The target was a Zf-HC2 domain-containing protein from Terriglobia, possibly a single domain of it.

Target sequence: MVTCKDFLRELGEYLDESTDPELRAELDRHINECPNCWVVLDTTKKTINIYKGLEAQPLPERLRARLMEAVAKKIGSASNGHDC

The starting design was a helical minibinder of 78 residues: SLPERENRRMIALINFIFVQSYRENGGRVSEDDIDELVEIMEEWARYEPKLVLKLLKFYKREYGIRDKKYDRLIKKLN

Structure prediction before any mutation:
């Protein structure tokens, strides 16, 4: 079963339509079962469209790690299995 | 591209924090979460100033954010 953390990790490829078909089916199932992840998907689509065409720059790993840590803290504090 | 995928991952992670905070606090993003997000987004803006500015404006409108540090960052990037 795909977790909220798994969904967030895979969202980029999911939106690019490059996710393996079996994994995509599991992600689709998760979105149908998790309202928070559905809202995250919808919001992410909206934010991508707002700034489409901007040239992306490489980011330091430390910045991504800091954000992942913040997310993990939120998931842990709300965790009862399906924590979205 | 790899940098574009990273930006989408960053956006998804930030969106999760906003959504979760908003839900946990009865329709409001907590000050602690705003403070943390401002620190992250300010550092991110060193690499992606236009993107971060657009995101800050989007989240301010979406979540009704009224925070001095948040607004100061918007002005700095404008």
């Amino acid at each position: 079963m795909v977790t909220c953390k798994d969904f967030l990790r895979e969202l980029g490829e999911y939106l690019d339509e490059s996710t393996d078909p079996e994994l995509r089916a599991e992600l689709d199932r998760h979105i149908n079962e998790c309202p928070n992840c559905w809202v995250v998907l919808d919001t992410t689509k909206k934010t991508i469209n707002i700034y489409k065409g901007l040239e992306a720059q490489p980011l330091p790993e430390r910045l991504r790690a800091r954000l992942m840590e913040a997310v993990a803290k939120k998931i842990g504090s709300a965790s009862n299995g399906h924590d979205c | 591209s790899l940098p574009e995928r990273e930006n989408r991952r960053m956006i998804a992670l930030i969106n999760f924090i906003f959504v979760q905070s908003y839900r946990e606090n009865g329709g409001r993003v907590s000050e602690d979460d705003i403070d943390e997000l401002v620190e992250i987004m300010e550092e991110w803006a060193r690499y992606e100033p236009k993107l971060v500015l657009k995101l800050l404006k989007f989240y301010k409108r979406e979540y009704g954010i009224r925070d001095k540090k948040y607004d100061r960052l918007i002005k700095k990037l404008n």

The site was mostly helical. It included nonpolar target residues such as L8, V40, L63, L67 and V71, polar T43, T44 and T47, and basic R62, R66 and K74. The binder's first helix made most of the contacts, flanked by its second and third. All structures and binding effects here were computed, and none was tested experimentally. Each mutant was made from, and compared with, the template, meaning the best design up to that point.

## Mutant 1

F16->E with V19->I was disfavored by the calculation. Binder F16 had packed against target L8, V40, V71 and I75. Glutamate hydrogen-bonded to target N36 but lost I75, while I19 kept valine's partners. Placing a charge among nonpolar side chains was the likelier cost.

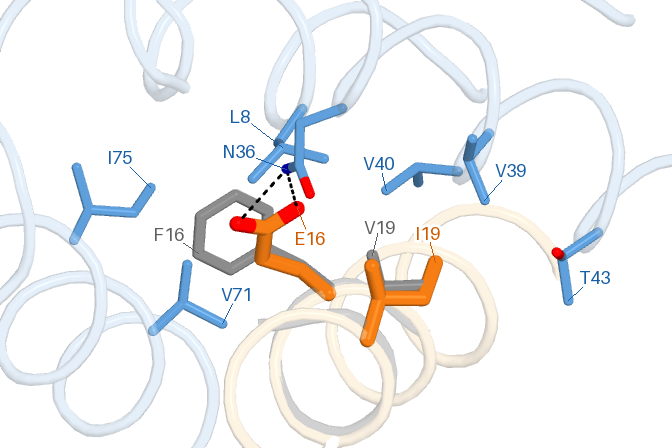
F16->E and V19->I near target L8, V39, V40 and I75, with old side chains gray, new ones orange and target residues blue. In every panel, a dashed line is a polar contact in that particular model; the text follows the consensus of the predictions, so the two can differ.

## Mutant 2

I14->M with K50->Y left the modelled interaction about the same. Methionine still lay against target L67, and tyrosine against target L54, so the new side chains found no new partners. The template was kept.

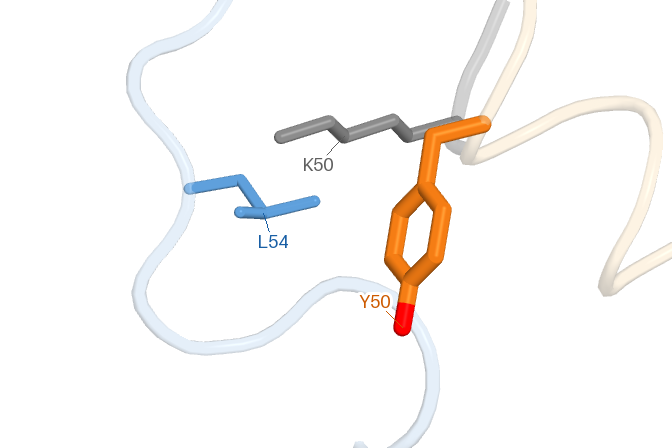
K50->Y beside target L54.

## Mutant 3

The calculation was indifferent to I17->F with K54->M. Phenylalanine retained target A70 and K74 but not V71, and methionine retained target I50 but not Y51 or L54. Those contacts may have been dispensable, or offset by gains elsewhere.

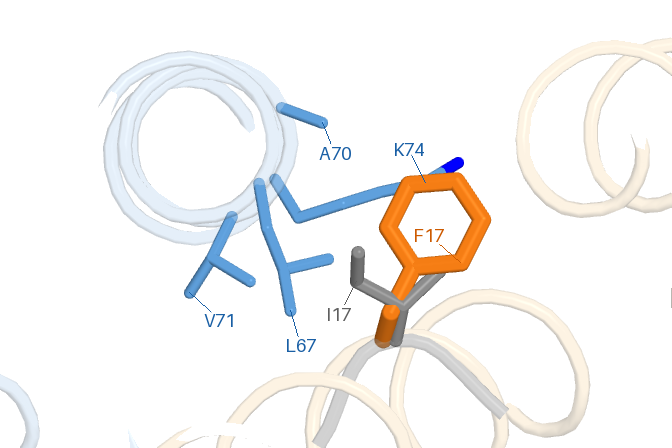
I17->F near target A70, V71 and K74.

## Mutant 4

I14->V with I17->V made no clear difference to the modelled interaction. Although each was a carbon shorter, V14 still reached target L67, and V17 target A70, V71 and K74. Both positions seemed tolerant of varied nonpolar side chains.

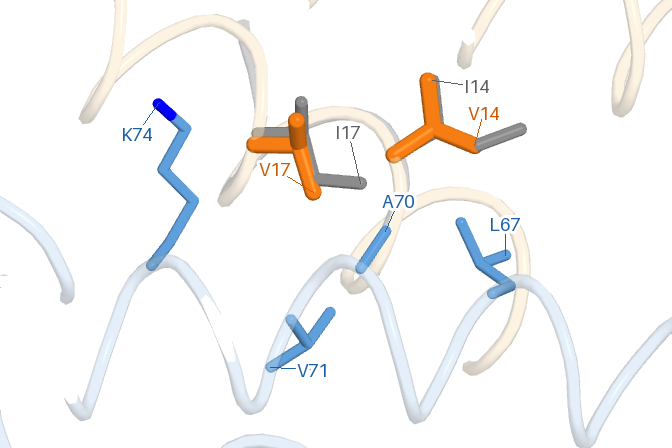
I14->V and I17->V near target L67, A70, V71 and K74.

## Mutant 5

N15->Q with E36->D was neither favored nor disfavored. Glutamine stayed against target T43 but lost asparagine's hydrogen bond to target T44. D36 gave up packing on target R66, kept that salt bridge and added one to target K73. Gains and losses may have cancelled.

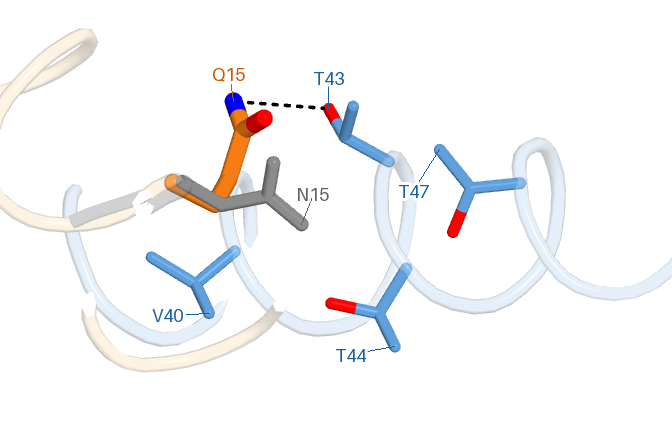
N15->Q near target T43 and T44.

## Mutant 6

With L13->I and E43->I, the modelled interaction got weaker. Isoleucine, which branches closer to the backbone, no longer reached target L8 from position 13. I43 still touched target L63 but could not form glutamate's salt bridge to target R62, which now had binder R46 nearby. Either loss could have been responsible.

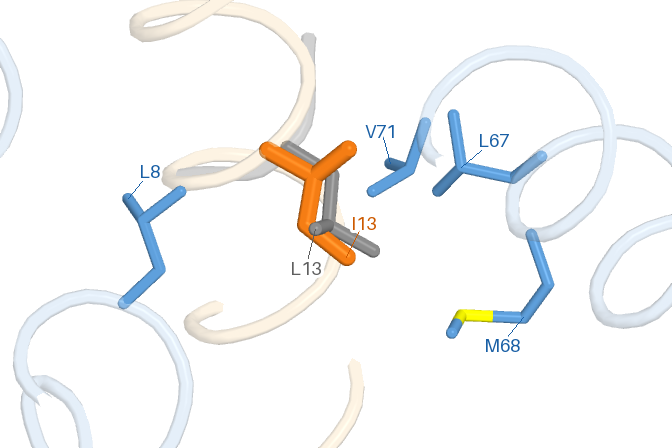
L13->I near target L8, L67, M68 and V71.

## Mutant 7

R23->K with E24->A was neutral in the calculation. Lysine preserved the hydrogen bond to target N36, though not the packing. Alanine lost the salt bridge to target K74 and had no lasting contact, suggesting that this charge pair contributed little.

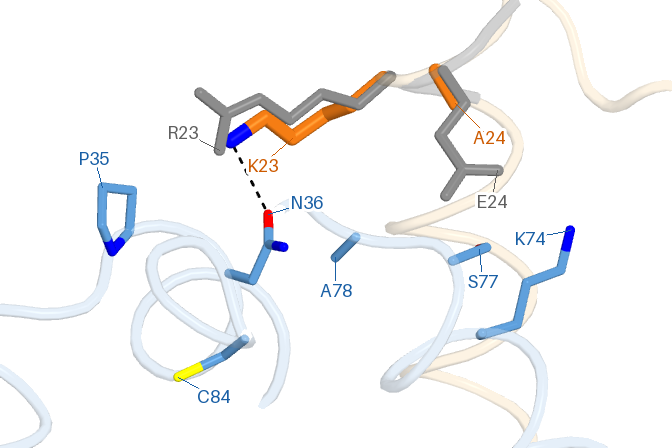
R23->K and E24->A near target N36 and K74.

## Mutant 8

L13->Y with N15->D was favored by the calculation and became the template. Tyrosine kept leucine's partners, target L8, L67, M68 and V71, perhaps filling that space more fully. Aspartate retained the contacts with target T43 and T44, and added packing and a hydrogen bond to target T47. A carboxylate is a good acceptor for threonine hydroxyls, though neither mutation was tried alone.

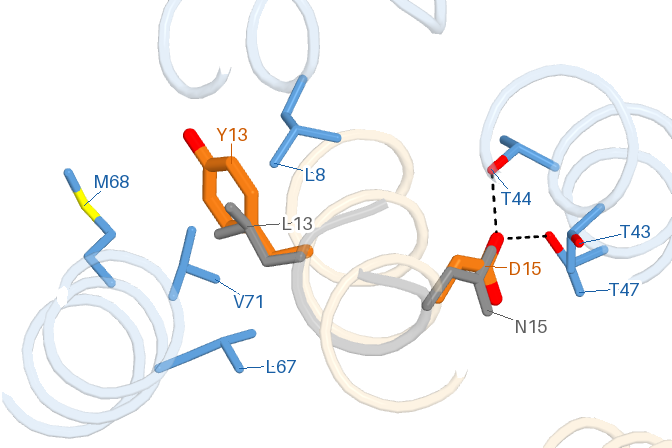
L13->Y and N15->D near target L8, T44, T47 and L67.

## Mutant 9

The modelled interaction got stronger with F16->Y and L51->M, and both were carried forward. Tyrosine traded target V71 for N36 and C37 while holding L8, V40, K74 and I75. Binder Q20 also shifted its hydrogen bond from target N36 to K74. Methionine kept target Y51 but lost L54. Unlike the earlier glutamate, tyrosine added polarity while preserving the ring, which may have suited this partly polar pocket.

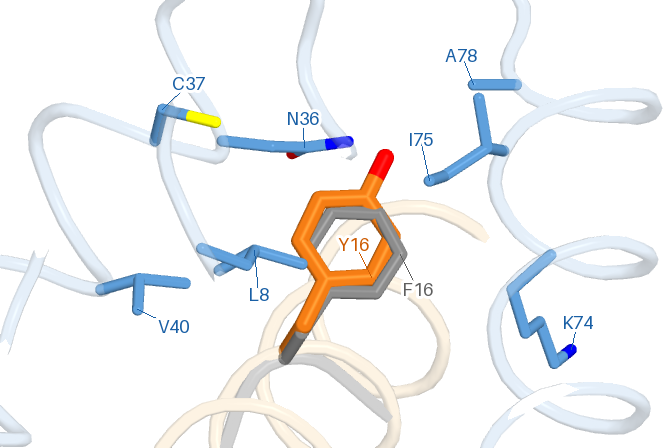
F16->Y near target L8, N36, C37, V40 and I75.

## Mutant 10

P3->A alone was disfavored. Alanine touched target A56 just as proline had, so local contacts did not explain the result. Proline's rigidity may have helped set the start of the helix. Farther away, binder R9 moved close to the like charge of target R64, and binder Y16 lost target N36 and C37.

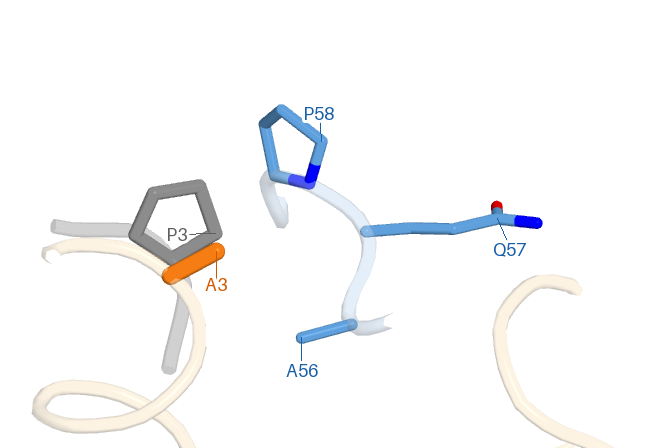
P3->A near target A56, Q57 and P58.

## Mutant 11

The calculation favored R9->Q with A12->I, which gave the next template. Alanine had only grazed its neighbors, whereas isoleucine packed against target L8, L11 and T44, plausibly filling a gap. Binder R9 had lain against the target's own R9 and hydrogen-bonded to its backbone. Glutamine bonded to the backbone of target L8 instead, removing a pairing of positive charges. Either mutation could have helped.

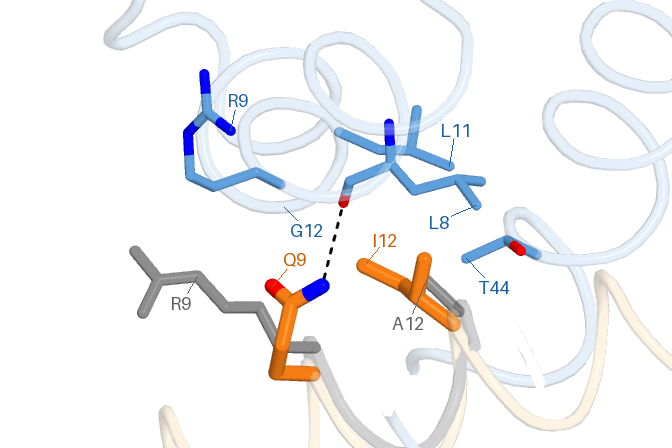
R9->Q and A12->I near target L8, R9, L11 and T44.

## Mutant 12

After E39->N and E48->Q, the modelled interaction was essentially unchanged. N39 lost the salt bridge to target R66. Q48 stayed against target Q57 but moved its hydrogen bond from that residue's backbone to the backbone of target E55. Neither negative charge appeared essential.

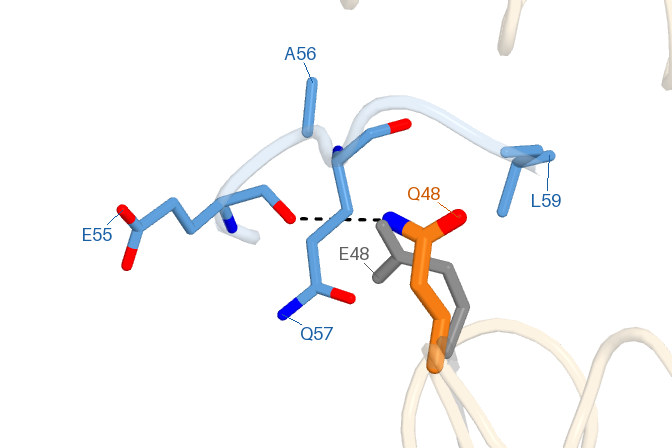
E48->Q near target E55 and Q57.

## Mutant 13

I12->L with Q20->E was strongly disfavored. Leucine kept target L11 and T44 but lost L8. Q20 had hydrogen-bonded to both the side chain and backbone of target K74. Glutamate still packed on that lysine but bonded to target N36 instead. Lacking an amide NH2, it could not donate to a backbone carbonyl, which may have added to the cost of looser packing at position 12.

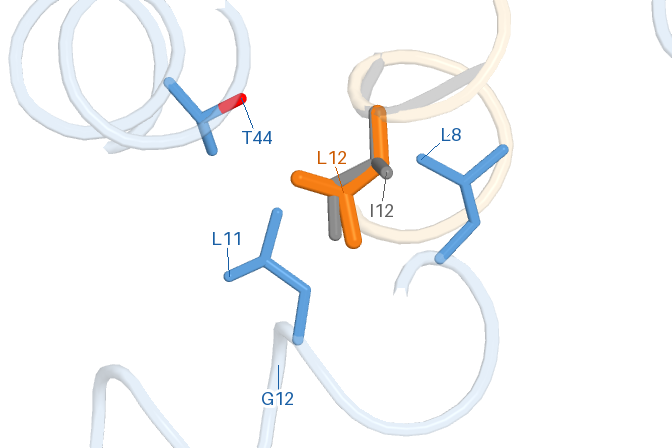
I12->L near target L8, L11 and T44.

## Mutant 14

E43->D had no appreciable effect in the calculation. The shorter acid kept both the salt bridge to target R62 and the packing on target L63. Binder R46 again approached R62, so that alone was unlikely to explain mutant 6.

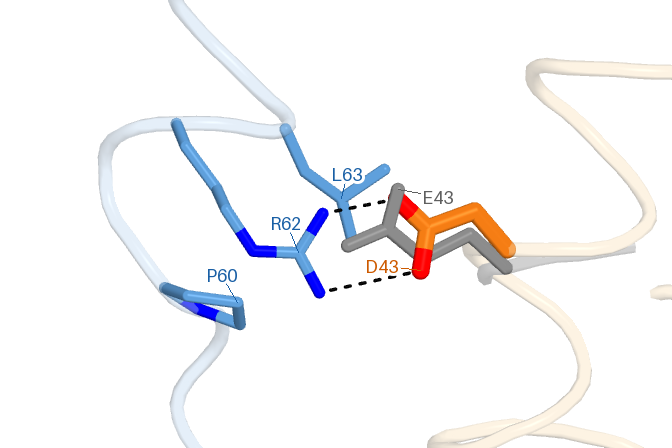
E43->D near target R62 and L63.

## Mutant 15

I11->S made the modelled interaction stronger and was carried into the template. Isoleucine had packed on target T47 and Y51. Serine gave up T47 but stayed against Y51 and hydrogen-bonded to it. As the only mutation, it earned the credit, probably because a small hydroxyl side chain suited the tyrosine better than nonpolar bulk did.

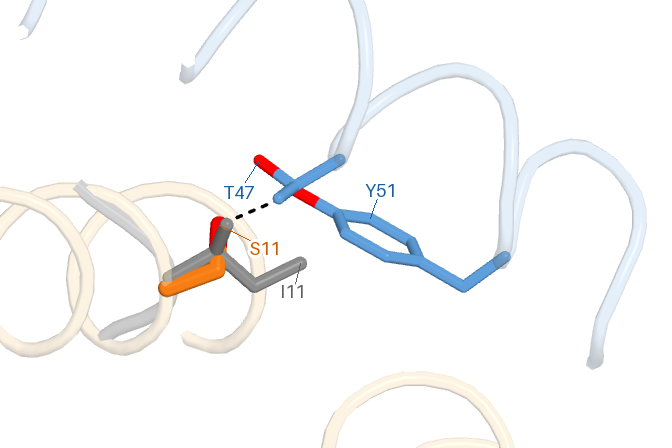
I11->S near target T47 and Y51.

## Mutant 16

With S11->P and Q20->N, the modelled interaction became much weaker. Proline touched target Y51 without hydrogen-bonding to it and may have distorted the helix, since binder P3 and E4 lost target A56. The shorter N20 packed on target K74 but no longer bonded to it. Both replacements of Q20 thus lost those bonds in strongly disfavored mutants, although each came with another mutation.

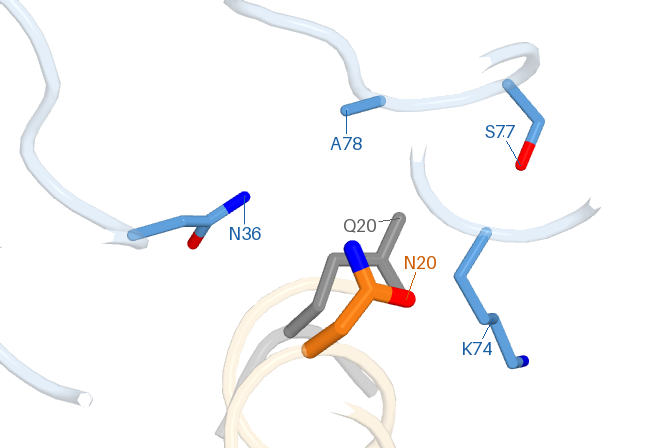
Q20->N near target N36 and K74.

## The final design

Mutant 15 was the best overall, with a confidently modelled interface and predicted binding far better than the starting design's. It carried R9->Q, I11->S, A12->I, L13->Y, N15->D, F16->Y and L51->M.

Final sequence: SLPERENRQMSIYIDYIFVQSYRENGGRVSEDDIDELVEIMEEWARYEPKMVLKLLKFYKREYGIRDKKYDRLIKKLN

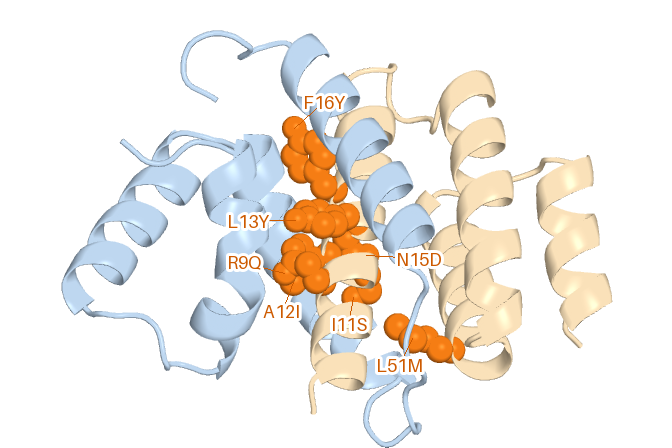
The final complex, with the target pale blue, the binder pale orange and side chains that differ from the start as orange spheres.

## What the target wanted

The predictions favored a first helix that carried the interface through both packing and hydrogen bonds. Binder I12, Y13 and Y16 gathered around target L8, with Y13 also covering target L67, M68 and V71. The preferred polar partners were binder S11 for target Y51, D15 for target T44 and T47, Q9 for the backbone of target L8, and Q20 for target K74. Proline was preferred to alanine at binder position 3.

Binder positions 14 and 17 accepted several nonpolar side chains, position 43 accepted either acid, and the charges at 24, 39 and 48 seemed optional.

The calculations argued against a charge at binder position 16, proline at 11, replacing Q20, removing the acid at 43, and isomer swaps at 12 or 13 that lost target L8. These warnings all came from paired mutations, so each remained an inference.